Designing a minibinder for a Bacillus GNAT acetyltransferase

The target is a Bacillus acetyltransferase (GNAT) family protein: MYFCECLNDSNLPSTPIHETIKLASLDDIERIMKLRSDIAEFPAANESEKMLRQAIETNTGRTYYIEKDGAIIASSSTSAENSLSAMVVGVCTHPNHRGNGYASLILQKMIQDFTNEGRTLCLFYNNPAAGRIYKRLGFKDIGMWTMYR

The starting minibinder is: DDDYVPSSVGIVRRPDDDPNKPPYKYAFVTVRDKKTGEPLEQVFGRATFLKLEGNSLNLKIFTDGEIRSFRLKNVTQ

The predicted pose of the binder on its target:
């Protein structure tokens, strides 16, 4: 897997983000998990929900989302937030809403917020199409990701 | 006799073999409750030490001005 980081907002479009992007509270967890359940690439729902809840409760991760007609249709989260950086996780868009650039808009908002806070965003990816989106937004590959269990 | 244990480690390796830089840049550790398996903490930062000896992985992560030390036993890649 590739690992990349985004240090600033210099690659972002100058135009305002035209979608309403919200920050999740504990009350939004069920709707976020519903979105993730419709996407085959996500891990076991029970563990993902526990990690999402813990991140919100301990203020170590934020979840940004777009909703349409009461349903969350796109989201992206951070984990392991510290004073210098955060890991972007859980970037997804409902299959019926793909092709509208929602993930990119959410990531733009995240880059704005974390740059204003003086924090670096990091992520790992394997899908080249996703990598092109990240690089367009200003993420740069800095190494390779390996997991030990 | 801790109530929690590190359960997984993600490592960011540099793409080159620069002898003036460590071979690893970042590490990410998930720590779990030993009894329930529940994720308790995720630690991310600069990897300042990493060594795999047999099936035991030892590492140190610099994050938020501190060095955190972790040891995983019986690891697989």
């Amino acid at each position: 897997m590739y690992f990349c980081e985004c240090l600033n907002d210099s690659n972002l479009p100058s135009t305002p983000i035209h979608e309403t992007i919200k920050l999740a509270s504990l009350d939004d967890i069920e709707r976020i998990m519903k979105l993730r359940s419709d996407i085959a690439e996500f891990p076991a729902a029970n563990e993902s929900e526990k990690m999402l809840r813990q991140a919100i409760e301990t203020n170590t991760g934020r979840t940004y989302y777009i909703e349409k007609d009461g349903a969350i249709i796109a989201s992206s989260s951070t984990s392991a937030e510290n004073s210098l950086s955060a890991m972007v996780v859980g970037v997804c868009t409902h299959p019926n809403h793909r092709g509208n650039g929602y993930a990119s808009l959410i990531l733009q908002k995240m880059i704005q917020d974390f740059t204003n806070e003086g924090r670096t965003l990091c992520l790992f990816y394997n899908n080249p199409a996703a990598g092109r989106i990240y690089k367009r937004l200003g993420f740069k590959d800095i190494g390779m990701w390996t997991m030990y269990r | 006799d801790d109530d929690y244990v590190p359960s997984s480690v993600g490592i960011v390796r540099r793409p080159d073999d620069d002898p003036n830089k460590p071979p690893y840049k970042y590490a990410f550790v998930t720590v779990r409750d030993k009894k329930t398996g529940e994720p308790l903490e995720q630690v991310f930062g600069r990897a300042t030490f990493l060594k795999l000896e047999g099936n035991s992985l030892n590492l140190k992560i610099f994050t938020d001005g501190e060095i955190r030390s972790f040891r995983l036993k019986n690891v697989t890649q």

All structures and effects described here are computed predictions, not experimental measurements.

The first candidate makes the binder edits Q42→L, in strand 3, and Q77→R, at the C-terminus, and predicted affinity stays about the same. Leucine lies against target M51 just as glutamine does. Arginine keeps target Y148 but loses T146, and binder R13 loses its hydrogen bond to Y148. Neither edit is kept.

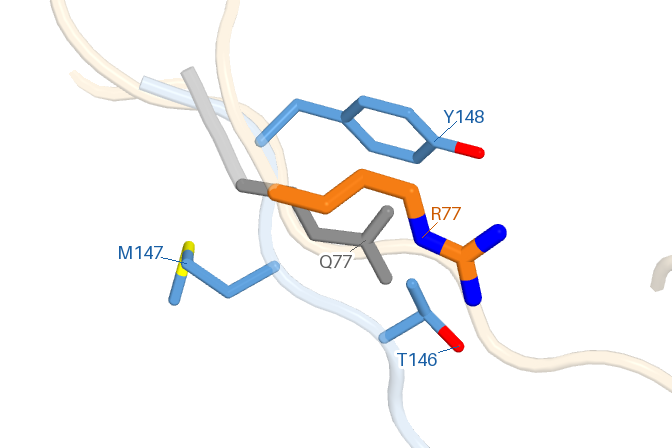
Q77→R near target T146, M147 and Y148, with the old side chain gray, the new one orange and target residues blue. Throughout, dashed lines are the polar contacts of just the one model drawn; only those that persist from model to model count as bonds in the text.

With V9→G in strand 1 and L57→R in strand 4, predicted affinity falls. In the starting design, V9 makes a backbone hydrogen bond with target Y148, and L57 rests against the same tyrosine. Glycine may loosen the strand, and arginine may suit the ring less well than leucine, but the candidate cannot be placed reliably on the target, so neither idea can be checked.

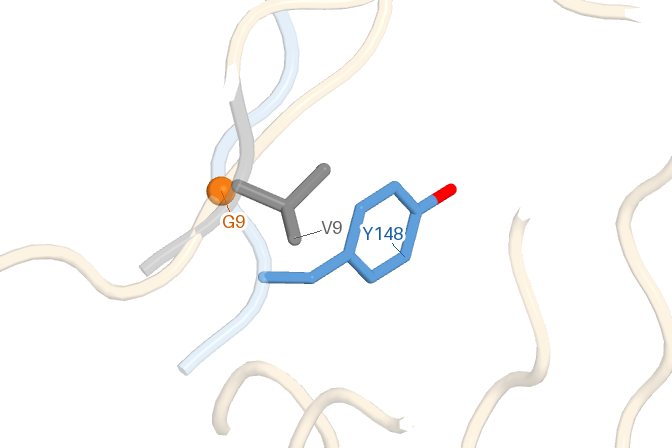
V9→G beside target Y148.

Pairing F28→L in strand 2 with L57→K also weakens the modelled interaction. The original F28 contacts target A80, M87 and W145. A smaller side chain might underfill that hydrophobic patch, while lysine brings a charge to the position beside Y148. Again, the modelled complex is too uncertain to show what happens.

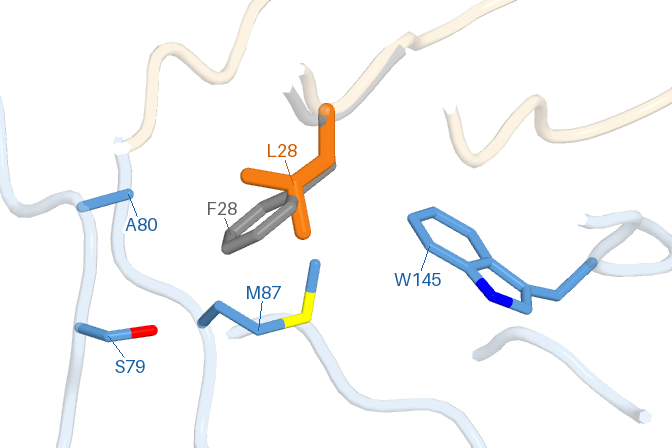
F28→L among target S79, A80, M87 and W145.

The next candidate combines S8→P in strand 1 with F28→W, and predicted affinity rises. Where serine only grazes the target, proline sits against M147 and R149. Tryptophan keeps target M87 and W145 and trades A80 for F124, while binder Q42 picks up A80 and a hydrogen bond to S79. Fuller nonpolar contact probably helps, though either edit could be responsible. This becomes the best design so far, and both edits carry forward.

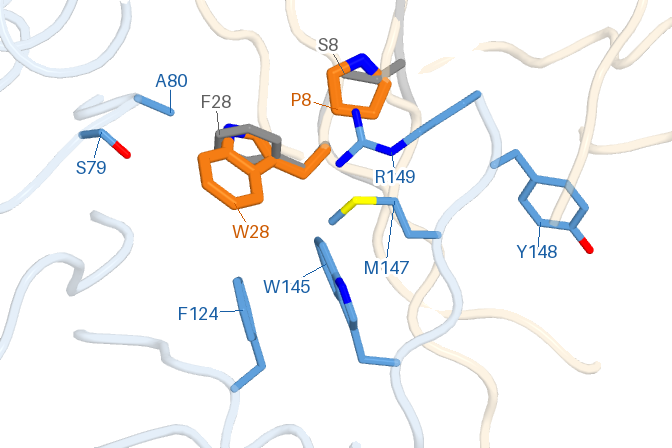
F28→W and S8→P with target residues including F124, W145, M147 and R149.

Editing strand 3 with L40→Q and F44→L makes predicted affinity fall sharply. Position 40 loses its backbone hydrogen bond to target Q54. L44 keeps target N82, M87 and C122 but exchanges F3 for A86. The whole binder shifts, and its L72, in strand 5, comes away from target Y148 and R149. The effects of the two edits cannot be separated here.

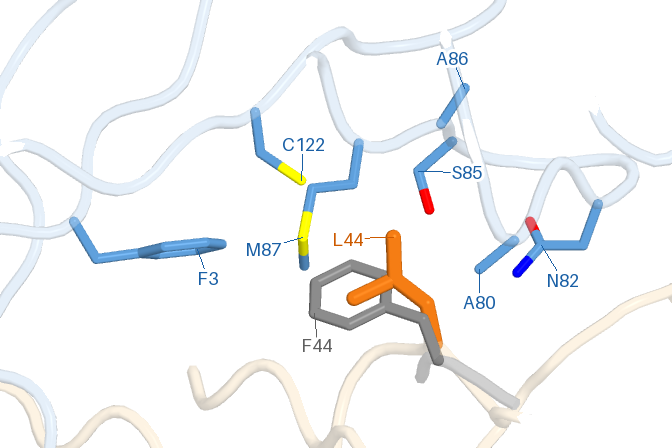
F44→L with target residues including F3, N82, A86, M87 and C122.

With Y4→D in strand 1 and D64→A in a loop, the modelled interaction gets weaker. Position 4 has no lasting contact with the target in either form, which points to position 64. Aspartate hydrogen-bonds to the backbone and side chain of target S83, whereas alanine has no polar side chain and keeps only the contact with N82.

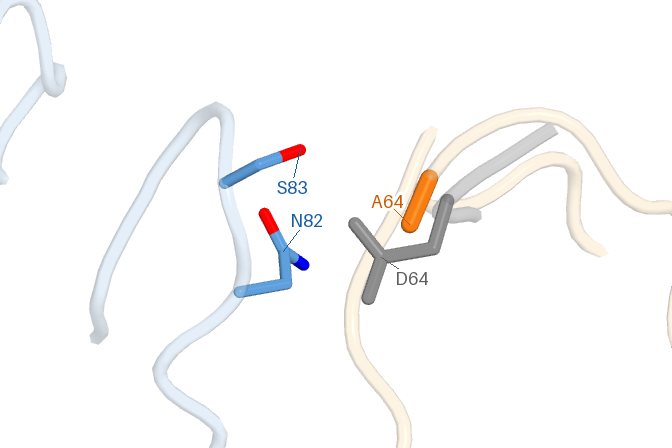
D64→A beside target N82 and S83.

The neighbouring strand 1 edits S7→V and P8→D cause a large decrease in predicted affinity. Position 7 stays at the fringe of the interface, and aspartate merely brushes target M147 and R149, where proline fits closely. Binder Q42 loses target S79 and A80, and binder L72 loses Y148. A new salt bridge from binder K25 to target E5 apparently cannot compensate.

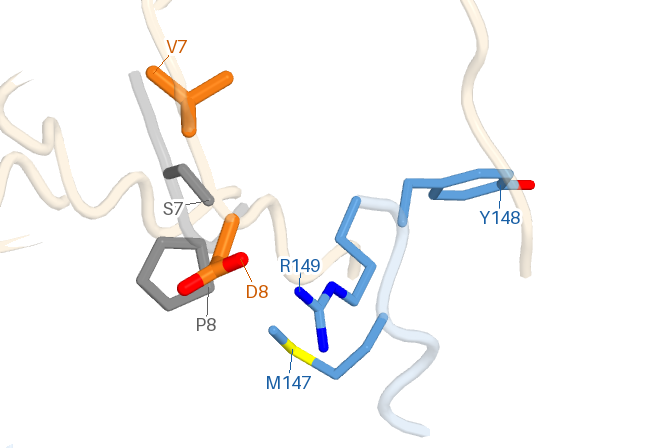
P8→D and S7→V near target M147, Y148 and R149.

Next come V9→F and L40→N, and the modelled interaction gets much weaker. Both positions keep their backbone hydrogen bonds, to target Y148 and Q54 respectively. The new phenylalanine also leans on Y148, while binder L72 loses it. Crowding around the tyrosine is possible, but the contacts do not clearly explain so large a drop.

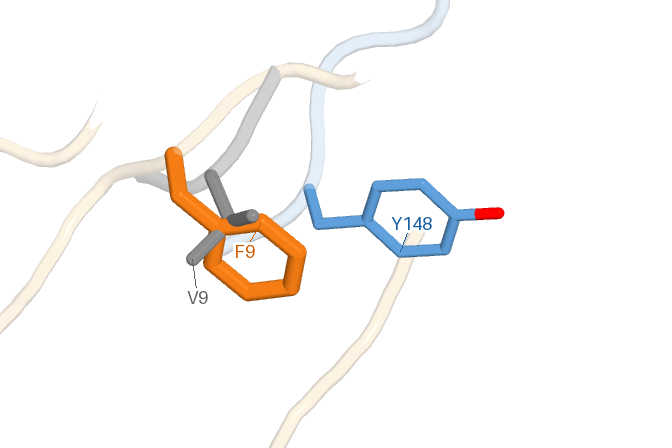
V9→F beside target Y148.

When the loop edit P39→A is combined with L57→R, predicted affinity falls steeply. Alanine keeps target M51 and adds E47, but loses proline's backbone hydrogen bond to Q54. Arginine fails to take leucine's place against target Y148, and binder L72 also lets go of Y148 and R149. This suggests that the two leucines support each other around the target's C-terminal end.

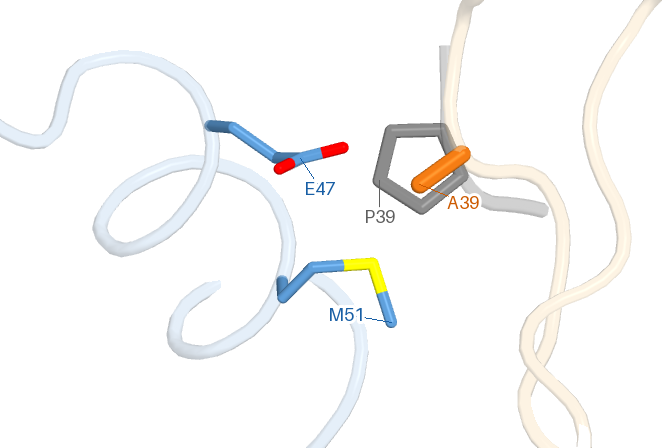
P39→A near target E47 and M51.

A candidate with Y26→L in strand 2 and T76→I in the tail shows a large decrease in predicted affinity. Tyrosine spans target F3 and I142, but leucine reaches only F3. Isoleucine preserves the backbone hydrogen bond with target R149, yet binder L72 loses Y148 and R149. The missing ring, a disturbed tail or both could be the cause.

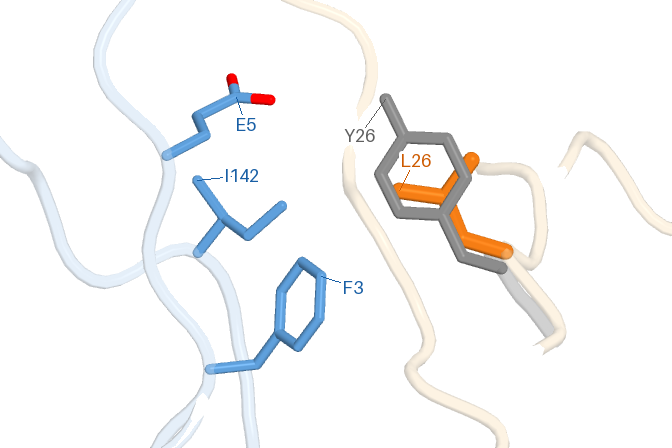
Y26→L near target F3, E5 and I142.

With P8→Y and L72→F, predicted affinity decreases. Tyrosine holds on to target R149 but not M147, and phenylalanine does not maintain leucine's contacts with Y148 and R149. Binder V9, K25 and V75 gain contacts without making up the difference. Shape seems to matter more than bulk at these positions.

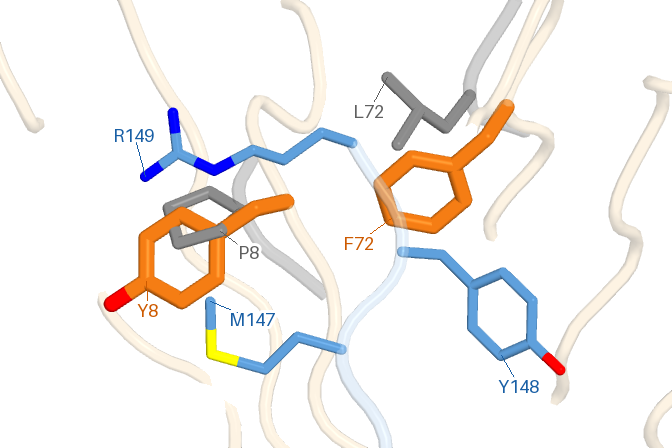
P8→Y and L72→F around target M147, Y148 and R149.

Combining P15→F, in the loop after strand 1, with F44→L makes the modelled interaction stronger. Proline hardly reaches target I142 and G143, whereas phenylalanine spreads over Y2, D141, I142, G143 and M144. It also forms a backbone hydrogen bond with I142, perhaps because it has the amide hydrogen that proline lacks. L44 gives up target F3 and gains S85 and A86. Elsewhere, binder K25 forms a salt bridge with E5, and binder W28 takes over Q42's hydrogen bond to S79.

The broad new contact makes F15 a plausible contributor, but neither edit is tested alone. Both are carried forward in the new best design so far.

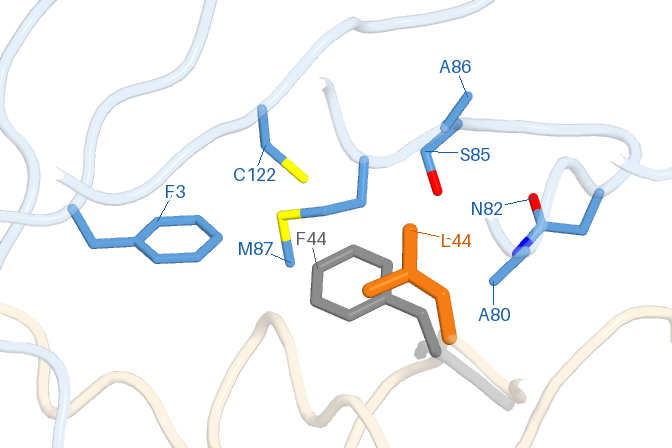
F44→L with target residues including F3, S85, A86, M87 and C122.

Adding L40→Q and L57→V to that design makes predicted affinity fall sharply. Glutamine keeps the backbone hydrogen bond to target Q54, so its role is unclear from the contacts. Valine is nonpolar but apparently too short to reach target Y148. Binder L72 again loses Y148 and R149, and the K25 salt bridge disappears.

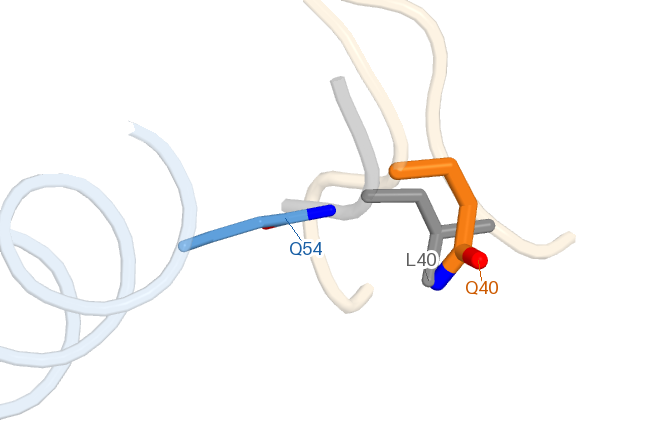
L40→Q beside target Q54.

The edits L40→F and D64→Y weaken the modelled interaction. Position 40 still bonds to target Q54 through its backbone. Tyrosine, like alanine earlier, touches target N82 but loses the hydrogen bonds to S83, which supports the idea that this loop prefers aspartate's compact carboxylate. Binder T76 also loses a hydrogen bond to R149.

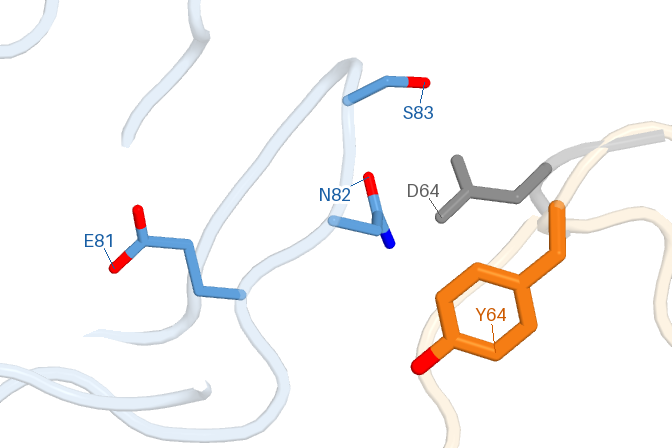
D64→Y near target E81, N82 and S83.

With L72→E and the tail edit V75→E, predicted affinity decreases greatly. In the best design so far, both nonpolar side chains lie against target Y148, and L72 also meets R149. The candidate has no dependable placement on the target, so its contacts are unknown. Negative charges probably disrupt this hydrophobic cluster, despite the nearby arginine.

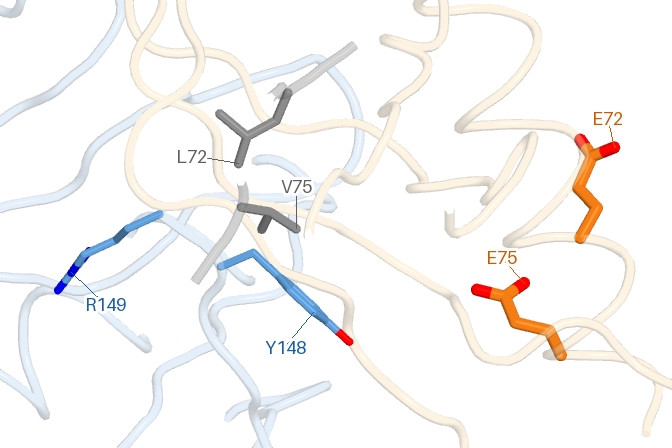
L72→E and V75→E, overlaid on the earlier design's pose, beside target Y148 and R149.

Introducing E38→W in a loop together with Q77→Y makes predicted affinity fall. Tryptophan touches target N46, E47 and K50 but gives up glutamate's salt bridge to K50. Tyrosine meets the same target residues as glutamine, T146 and Y148. The charge pair may be worth more than added bulk on this polar surface.

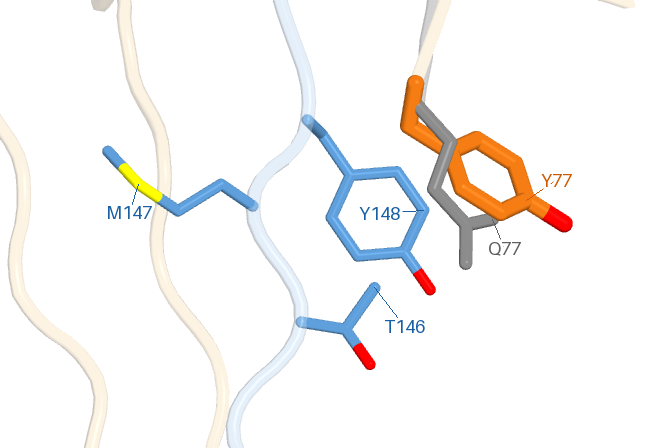
Q77→Y near target T146, M147 and Y148.

The best design overall carries S8→P, P15→F, F28→W and F44→L. Its modelled interface is confident, and its predicted affinity is far higher than that of the start.

Its sequence is: DDDYVPSPVGIVRRFDDDPNKPPYKYAWVTVRDKKTGEPLEQVLGRATFLKLEGNSLNLKIFTDGEIRSFRLKNVTQ

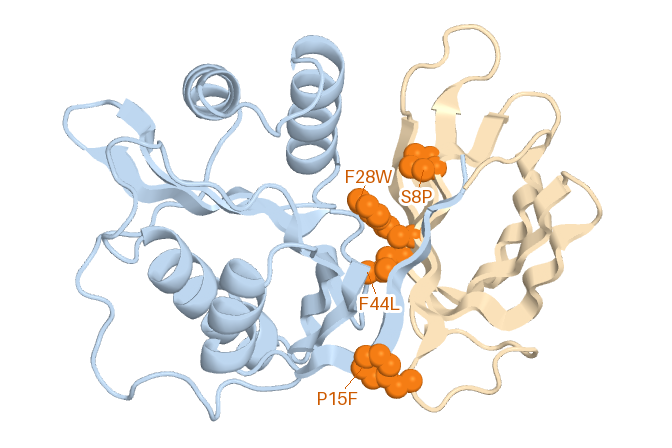
The whole final complex, with the target pale blue, the binder pale orange and the side chains that differ from the start shown as orange spheres.

For this target, the predictions favor a binder that pairs backbone to backbone with the C-terminal stretch from I142 to R149, here through binder V9, I11, R13, F15 and T76. Around that pairing they favor proline at 8 against target M147 and R149, and aromatic side chains at 15, 26 and 28. F15 covers target Y2 and D141 to M144, Y26 spans F3 and I142, and W28 meets M87, V89, F124 and W145. Leucine is acceptable at 44. Since the edits all come in pairs, each preference is an inference.

Target Y148 appears best served by the aliphatic cluster of binder L57, L72 and V75. At the polar edges, the predictions favor keeping binder D64 for target S83 and binder E38 for target K50. They argue against charges in the Y148 cluster, a shorter side chain at 57, and aromatic rings at 8, 9 or 72. They also favor leaving L40 alone: its contact is through the backbone, yet every candidate that replaces it has lower predicted affinity.